The target was methylmalonyl-CoA epimerase from an Actinomycetes bacterium.

Target sequence: MTPSGCCASIARRSTGSPTPCSTRRRSTAKSWTPSSATSSRIPARARRSARSGSSRRCPPTSGALAAAVEAGAAGSIARVQACGIHHLGVAVEDLDAAVTTYEQIFGARLEHRETVPDQGVEAASLKVGEGRVELLASLGEETPVGKFLTKRGPGMHHVAYEVADVRAAIDELAERGVELVDEEPRQGLFGLEVAFLHPDAVHGVLAELVTDGAH

Starting binder sequence: GVDDVLDELTYLIENPDDDDDDRRLFDAQFRLLKKYRRKAKGNISKRFDEVYDKAYQYFIYFFFQP

Modelled complex:
Amino acid sequence: MTPSGCCASIARRSTGSPTPCSTRRRSTAKSWTPSSATSSRIPARARRSARSGSSRRCPPTSGALAAAVEAGAAGSIARVQACGIHHLGVAVEDLDAAVTTYEQIFGARLEHRETVPDQGVEAASLKVGEGRVELLASLGEETPVGKFLTKRGPGMHHVAYEVADVRAAIDELAERGVELVDEEPRQGLFGLEVAFLHPDAVHGVLAELVTDGAH
Amino acid sequence: GVDDVLDELTYLIENPDDDDDDRRLFDAQFRLLKKYRRKAKGNISKRFDEVYDKAYQYFIYFFFQP
């Protein structure tokens, strides 16, 4: 008799034991943003506290550029600066069941759900504390995700990093010789603008750049 | 040429396997297809476009995941 449990995607060659439960929050989250918070810019000013969907910590590149231009300090501007991990992508066999599992185990909150017939996927975006998990399920066994699930089973699929401007990030990374899958921005799930990097550029990880249009 | 790349990608998409040899071959062929796409500047056939879109989906969802 197999005890049921949430041991689905265990098979990572992870670095070992689970970390000890850490405690609190994130209250320090708004002080960790490296430069912009420390440079007393946008975060120094309490914005309207929208009650949902507006916790932005990726300052627009143009804001810093505009301040530098007003001070007469226009120099070279690095445009690729991840503001954080936007979401982890996870392939699952049953989207409804996985949403329920994440809600029950982690207190996750479903924000968006979308079916994308052209790609053969249905997806759900779940807020987990300050982060997100993007669950991906197939619309059929003959779809690419369906074939992946049949061969590999459920598990981690990709990591998305938020940037202020995907177009600018693509241009800078290409100029630096970083290999991209997407050479121009494309429309992603849930209103995101996206571009994937080639896994060779990120030590075997399928990495995605996103700009979240909820600004 | 281009037709050979399209044929190979079509075969890999229709017979997908996640072993290392197929990943490397798929990766190499898809990089070539992207080169052809850049050189064509929008002058590409319907077949090219369909294979490209499908290869992109298999790249993201099947062949290259952590």
């Amino acid at each position: 008799m197999t005890p049921s449990g949430c041991c689905a995607s265990i098979a990572r060659r992870s670095t070992g034991s689970p970390t000890p439960c850490s405690t609190r929050r994130r209250s320090t989250a708004k002080s960790w943003t490296p430069s912009s918070a420390t440079s007393s810019r946008i975060p120094a000013r309490a914005r309207r506290s929208a009650r949902s969907g507006s916790s932005r910590r990726c300052p627009p590149t143009s804001g810093a550029l505009a301040a530098a231009v007003e001070a007469g300090a226009a120099g070279s501007i690095a445009r690729v600066q991840a503001c954080g991990i936007h979401h982890l992508g996870v392939a699952v066999e049953d989207l409804d069941a996985a949403v329920t599992t994440y809600e029950q185990i982690f207190g996750a909150r479903l924000e968006h759900r979308e079916t994308v017939p052209d790609q053969g996927v249905e997806a759900a975006s779940l807020k987990v504390g300050e982060g997100r998990v993007e669950l991906l399920a197939s619309l059929g066994e003959e779809t690419p995700v369906g074939k992946f699930l049949t061969k590999r089973g459920p598990g981690m699929h990709h990591v998305a990093y938020e940037v202020a401007d995907v177009r600018a990030a693509i241009d800078e990374l290409a100029e630096r010789g970083v290999e991209l899958v997407d050479e121009e921005p494309r429309q992603g799930l849930f209103g995101l603008e996206v571009a994937f990097l080639h896994p060779d550029a990120v030590h075997g990880v399928l990495a995605e750049l996103v700009t979240d249009g909820a600004h | 040429g281009v037709d050979d790349v399209l044929d190979e990608l079509t075969y890999l998409i229709e017979n997908p396997d996640d072993d290392d040899d197929d990943r490397r071959l798929f990766d190499a062929q898809f990089r070539l297809l992207k080169k052809y796409r850049r050189k064509a500047k929008g002058n590409i056939s319907k077949r090219f476009d369909e294979v490209y879109d499908k290869a992109y989906q298999y790249f993201i969802y099947f062949f290259f995941q952590p």

All structures and effects on binding described here were estimated by computation, and none was measured.

## Step 1: Phe64Leu

Binder Phe64, in the C-terminal loop, lay against target Pro199. The predicted outcome of Phe64Leu was a loss of binding. Leucine kept that contact and reached target Leu206, but binder Phe59 lost target Pro199, suggesting that the smaller side chain unsettled nearby packing.

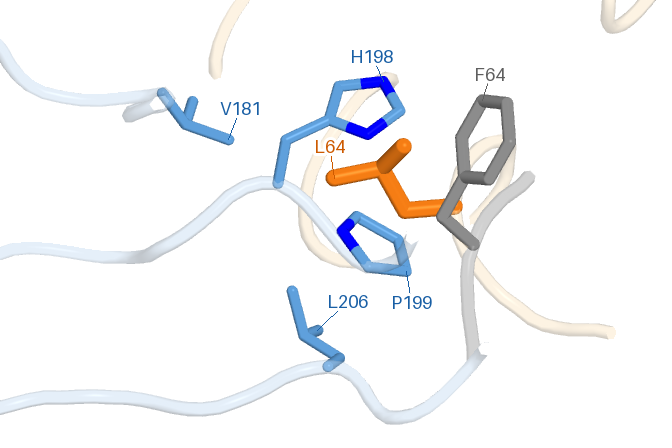
Phe64Leu near target Pro199 and Leu206, with the old side chain gray, the new one orange and target residues blue. The close-ups each come from a single predicted structure, whose polar contacts are dashed; the description keeps to bonds found in a majority of the models.

## Step 2: Phe59Tyr

Phe59, in binder helix 3, touched target Val181, His198 and Pro199. Phe59Tyr was expected to weaken binding. Of these partners tyrosine retained only Val181, perhaps because the site could not accommodate a polar hydroxyl.

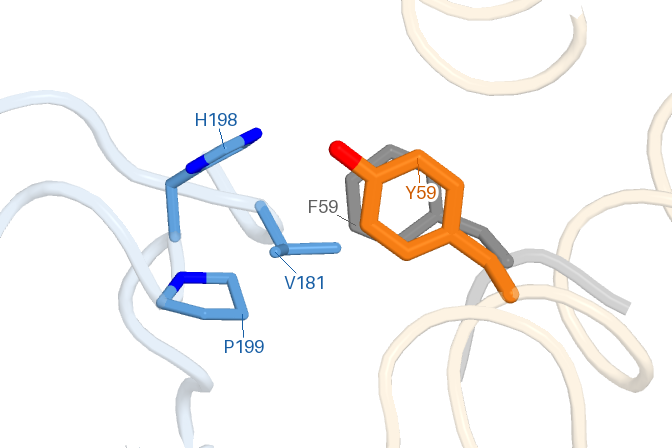
Phe59Tyr near target Val181, His198 and Pro199.

## Step 3: Phe62Leu

Phe62, also in helix 3, rested on target Lys147, Phe148 and Lys151. In the model, Phe62Leu made the binder hold the target less well. Leucine reached only Lys147, probably lacking the broad face needed to span the target's lysine stems and aromatic ring.

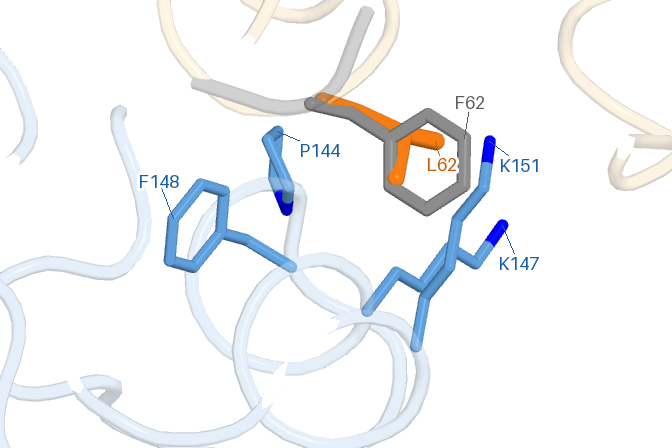
Phe62Leu near target Lys147, Phe148 and Lys151.

## Step 4: Arg37Lys and Tyr58Trp

Arg37, in binder helix 2, had no lasting partner, while Tyr58, in helix 3, touched target Pro144 and hydrogen-bonded to target Lys147. The variant was predicted to bind more avidly and became the parent sequence. Lys37 stayed unengaged. Trp58 gave up the hydrogen bond but covered target Thr143, Pro144 and Lys147. Its larger ring plausibly helped, although this step did not separate the swaps.

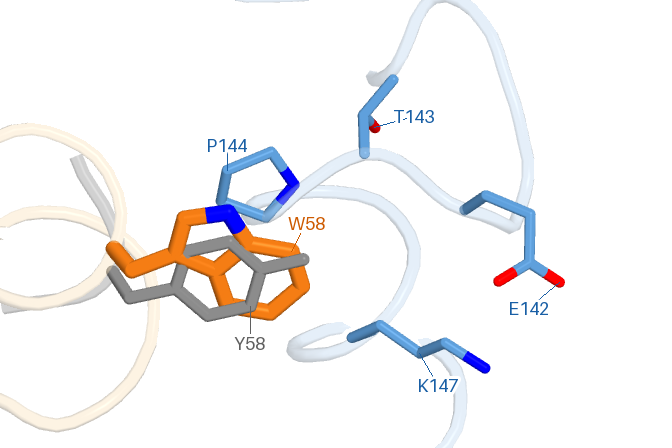
Tyr58Trp near target Thr143, Pro144 and Lys147.

## Step 5: Tyr61Phe

Tyr61, in helix 3, hydrogen-bonded to target Gln119 and touched target Pro144, Val145 and His157. Set against the parent sequence, Tyr61Phe was a roughly equivalent binder in the model and was not kept. Phenylalanine lost Gln119 but held the other contacts, suggesting that the ring mattered more than the hydroxyl.

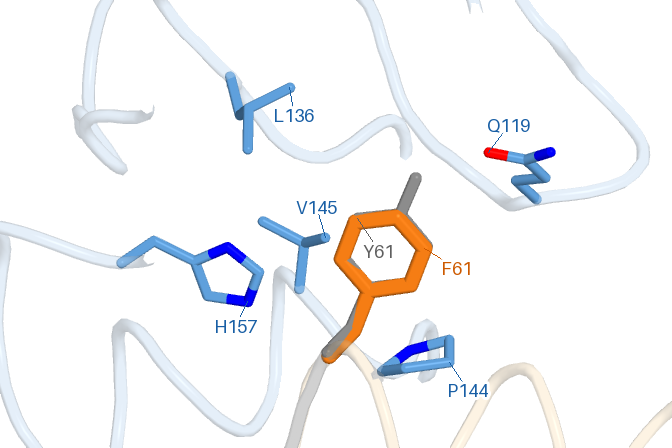
Tyr61Phe near target Gln119, Pro144, Val145 and His157, with the old binder overlaid on the new pose.

## Step 6: Trp58Tyr and Tyr61Phe

Binder Trp58 covered target Thr143, Pro144 and Lys147, and Tyr61 hydrogen-bonded to target Gln119. The computed result of swapping both was a loss of binding. Tyr58 regained its hydrogen bond to Lys147 but left Thr143, while Phe61 touched Gln119 without bonding. Since Tyr61Phe alone had been neutral, losing tryptophan was the likely cause.

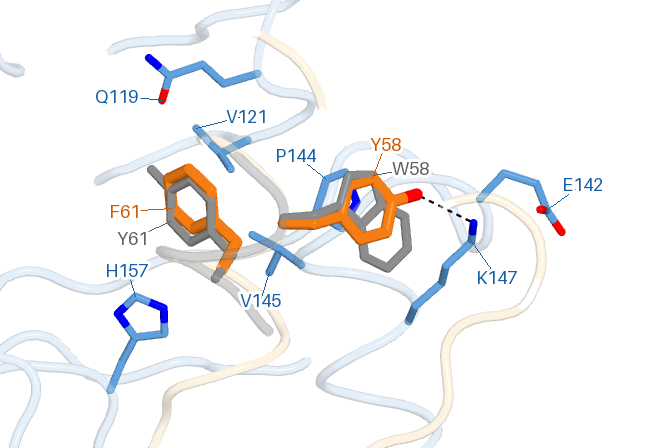
Trp58Tyr and Tyr61Phe near target Gln119, Pro144 and Lys147, with the old binder overlaid on the new pose.

## Step 7: Phe30Gln

Phe30, in helix 2, only grazed target Val181. Phe30Gln was expected to weaken binding greatly. Glutamine found no partner, and binder Tyr56 lost a hydrogen bond to target Arg186. So faint an original contact did not explain the drop; the ring may have supported the binder's own fold.

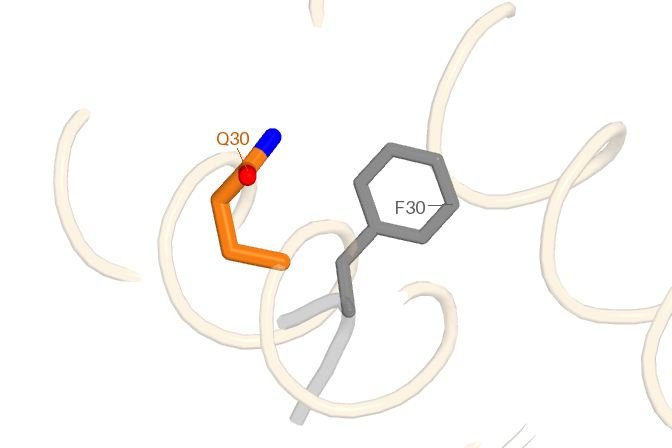
Phe30Gln, with the old binder overlaid on the new pose and no target residue close enough to draw.

## Step 8: Gln57Ile and Phe62Arg

In helix 3, Gln57 touched target Gln119, while Phe62 spanned target Lys147, Phe148 and Lys151. Together the swaps worsened modelled binding. Ile57 retained Gln119, but Arg62 touched only target Pro144 and Lys147. Lost aromatic packing and a positive charge beside lysines were plausible causes, though neither swap was tested alone.

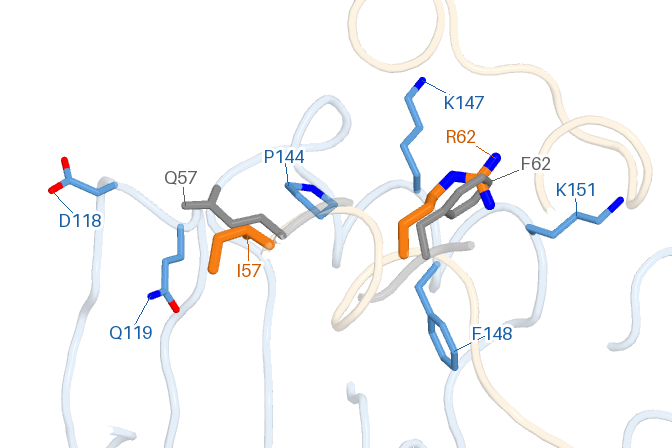
Gln57Ile and Phe62Arg near target Gln119, Lys147, Phe148 and Lys151.

## Step 9: Phe64His

In the current parent sequence, Phe64 contacted target Phe148, His157, Pro199 and Leu206. The Phe64His variant was predicted to bind far less avidly. Histidine hydrogen-bonded to the His157 backbone but lost Pro199 and Leu206, and the binder moved on the target. Taken with the leucine result, this suggested a need for a large nonpolar ring.

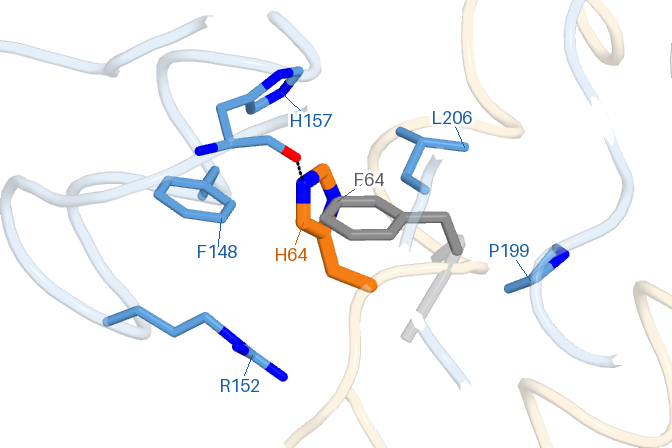
Phe64His near target Phe148, His157, Pro199 and Leu206.

## Step 10: Asp18Arg, Asp27Gln and Arg31Tyr

Binder loop residue Asp18 touched target Lys151. In helix 2, Asp27 and Arg31 hydrogen-bonded to target His198, and Arg31 formed salt bridges with target Glu179 and Asp200. The variant was a weaker predicted binder than the parent sequence. Arg18 was unengaged, Gln27 merely brushed His198, and Tyr31 only skimmed Glu179. Dismantling this polar network probably contributed, but no single swap could be blamed.

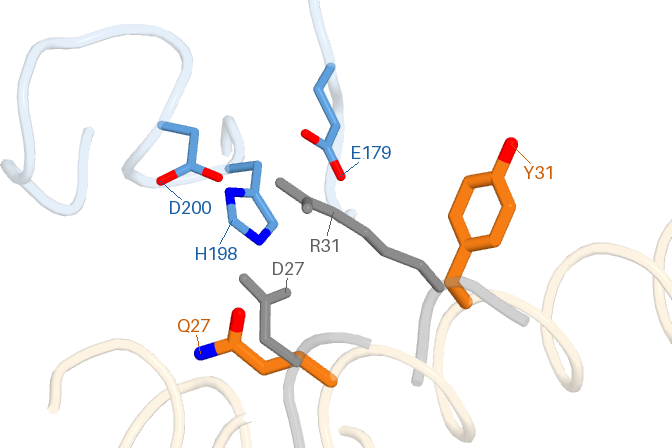
Asp27Gln and Arg31Tyr near target Glu179, His198 and Asp200.

## Step 11: Asp18Tyr, Arg31Met and Phe62Ile

Binder Asp18 touched target Lys151, Arg31 bridged target Glu179 and Asp200, and Phe62 lay across target Lys147, Phe148 and Lys151. The predicted outcome was a large loss of binding. The binder repositioned, and Tyr18 added a backbone hydrogen bond to Lys151. Met31 could form no salt bridges, and Ile62 lost Phe148 and Lys151. Weakening separate anchors at once may have explained the size of the drop.

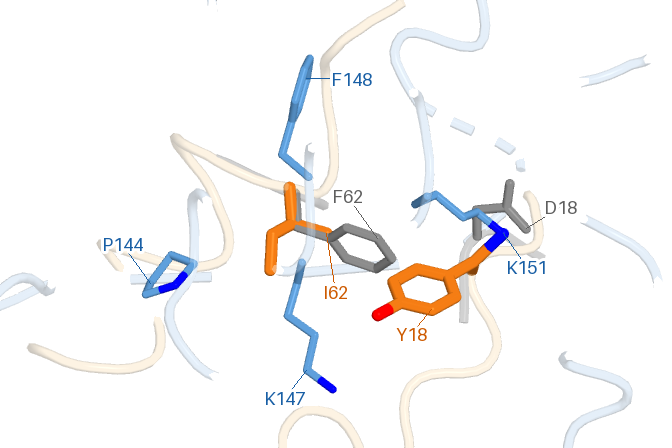
Asp18Tyr and Phe62Ile near target Lys147, Phe148 and Lys151, with the old binder overlaid on the new pose.

## Step 12: Lys34Tyr, Gln57His and Ile60Phe

Lys34, in helix 2, hydrogen-bonded to the backbone of target Leu180. In helix 3, Gln57 touched target Gln119, and Ile60 met target Phe196 and Leu206 while its backbone bonded to target His157. The swaps were expected to weaken binding sharply. Tyr34 traded its hydrogen bond for packing along target Leu180 to Asp182, His57 bonded to Gln119, and Phe60 additionally reached target His158. The binder sat differently, however, and lost the salt bridge from its Arg38 to target Glu183. The added bulk may have displaced it.

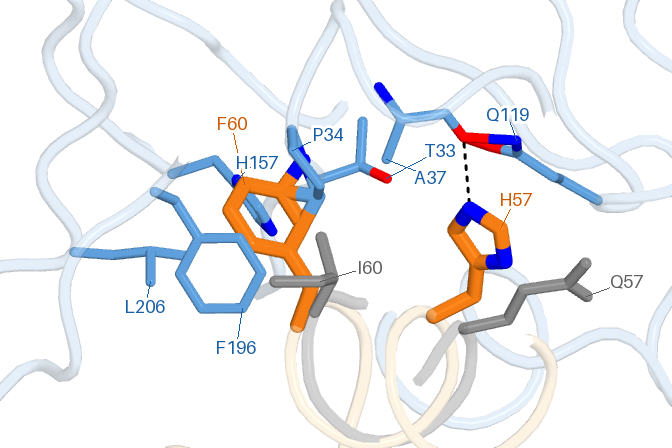
Gln57His and Ile60Phe near target Gln119, His157, Phe196 and Leu206.

## Step 13: Tyr56Arg

Tyr56, in helix 3, touched target Val181 and hydrogen-bonded to target Asp182 and Arg186. Tyr56Arg improved modelled binding and was carried into the parent sequence. Arginine formed a salt bridge with Asp182, and binder Lys37 gained another with target Glu184. Charge pairing along this acidic loop apparently outweighed repulsion from Arg186.

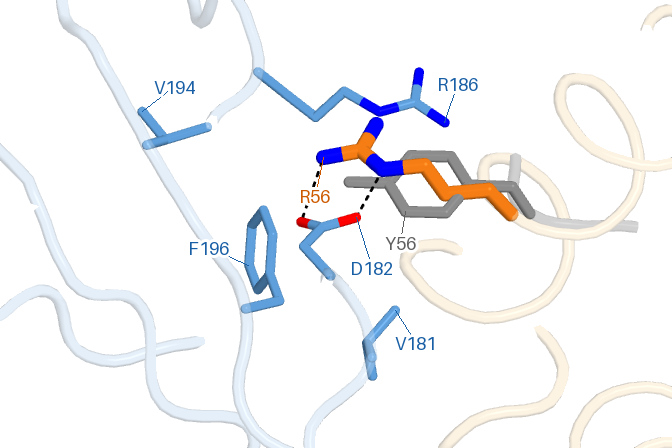
Tyr56Arg near target Val181, Asp182 and Arg186.

## Step 14: Ile13Met, Tyr52His and Gln65Arg

Ile13, in binder helix 1, had no regular partner. Tyr52, in helix 3, grazed target Val181 and Arg186, and Gln65, in the terminal loop, grazed target Arg152. The variant was predicted to bind about as well as the parent sequence and was set aside. Met13 and His52 remained peripheral. Arg65 lay against target Phe148 and Arg152, where like charges may have offset the extra packing.

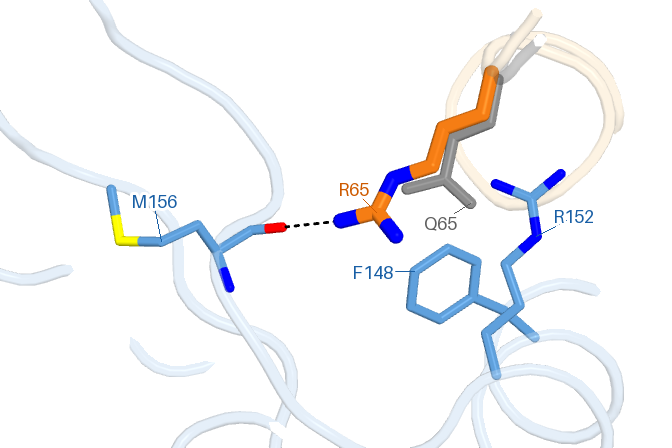
Gln65Arg near target Phe148 and Arg152.

## Step 15: Glu8Ile

Glu8, in helix 1, made no persistent contact with the target. Glu8Ile was essentially equivalent in computed binding and was not retained. Isoleucine was equally unengaged, consistent with a position outside the interface.

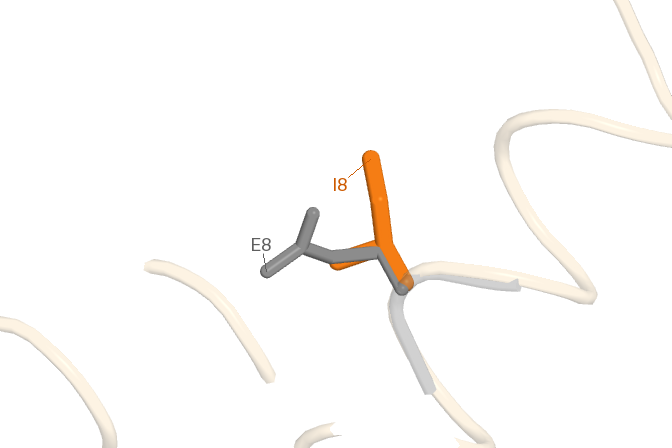
Glu8Ile, with no target residue close enough to draw.

## Step 16: Trp58Gln

Binder Trp58 covered target Thr143, Pro144 and Lys147. The predicted effect of Trp58Gln was a large loss of binding. Glutamine offered only a hydrogen bond to Lys147, and binder Phe62 and Phe64 both lost target Phe148. The order of tryptophan, then tyrosine, then glutamine suggested that ring area counted for more here than hydrogen bonding.

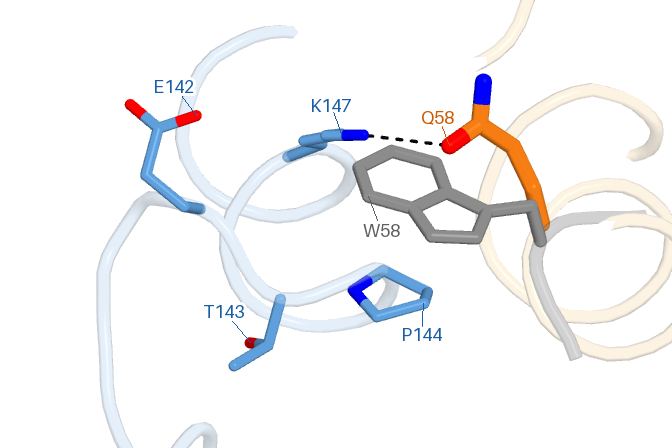
Trp58Gln near target Thr143, Pro144 and Lys147.

## Step 17: Asp17Gln, Asp18Glu and Asp53Trp

Binder loop residues Asp17 and Asp18 lay by target Lys151, with Asp18 forming a salt bridge to target Arg152. Asp53, in helix 3, formed one to target Arg186. The swaps were expected to weaken binding. Gln17 and Glu18 stayed by Lys151 and Trp53 touched target Gln119 and Arg186, but both salt bridges disappeared. The new packing presumably failed to compensate.

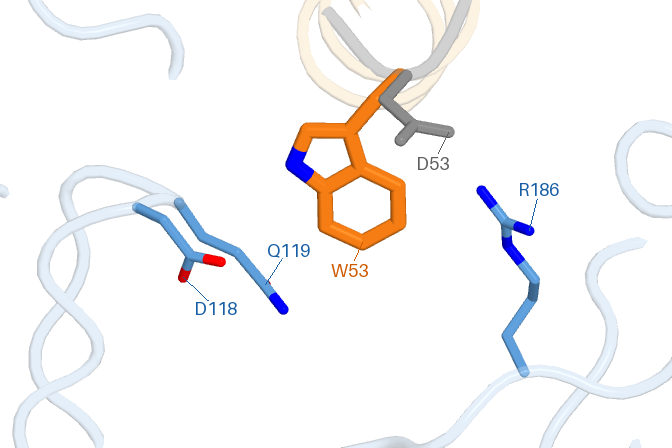
Asp53Trp near target Gln119 and Arg186.

## Step 18: Asp17Ser, Tyr61Phe and Phe63Tyr

Binder Asp17 brushed target Lys151, and Phe63, in helix 3, had no stable partner. Tyr61 now touched target Val121, Pro144, Val145 and His157 without hydrogen bonding. The swaps improved modelled binding and were kept. Phe61 retained all those partners except Val121, while Ser17 and Tyr63 were unengaged. The contacts did not explain the gain, and Tyr61Phe alone had earlier been neutral, so no swap could be credited.

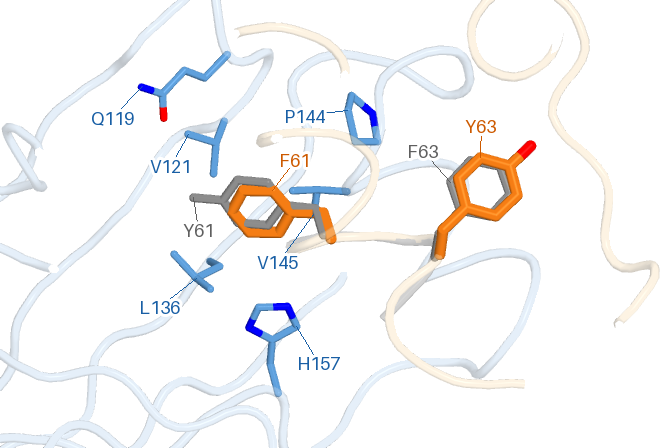
Tyr61Phe and Phe63Tyr, with target Val121, Pro144, Val145 and His157 drawn.

## Final design and target preferences

The best design carried Asp17Ser, Arg37Lys, Tyr56Arg, Tyr58Trp, Tyr61Phe and Phe63Tyr. It was predicted to bind far better than the starting binder, through a confidently modelled interface.

Final binder sequence: GVDDVLDELTYLIENPSDDDDDRRLFDAQFRLLKKYKRKAKGNISKRFDEVYDKARQWFIFFYFQP

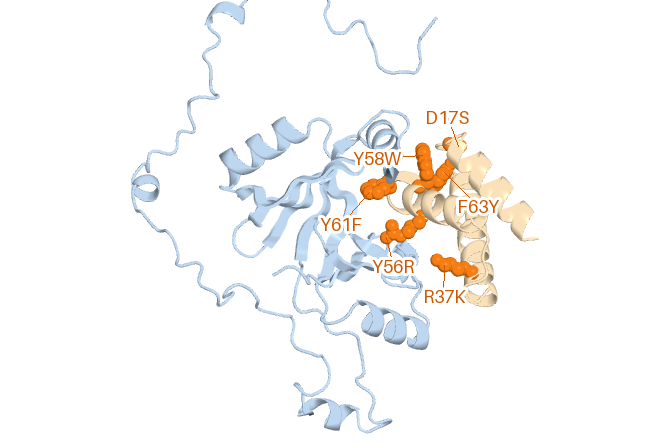
The final complex, with the target pale blue, the binder pale orange and side chains differing from the start as orange spheres.

The predictions favored an aromatic cluster in and just beyond binder helix 3. Tryptophan suited position 58, over target Thr143, Pro144 and Lys147. Phenylalanine suited position 59 by target Val181, His198 and Pro199, position 62 by target Lys147 and Lys151, and position 64 by target Phe148, His157 and Leu206. Position 61 accepted phenylalanine or tyrosine against target Pro144, Val145 and His157. Binder Ile60, against target Phe196, was changed only alongside other residues.

Beside this cluster, the predictions favored complementary charges, most clearly binder Arg56 against target Asp182. Evidence from combined swaps also supported keeping binder Arg31 for target Glu179 and Asp200, and binder Asp53 for target Arg186.

They disfavored smaller or more polar side chains at binder positions 58, 59, 62 and 64, even when these offered a hydrogen bond, and the trading of salt bridges for bulk. They also favored keeping binder Phe30, despite its minimal contact with the target.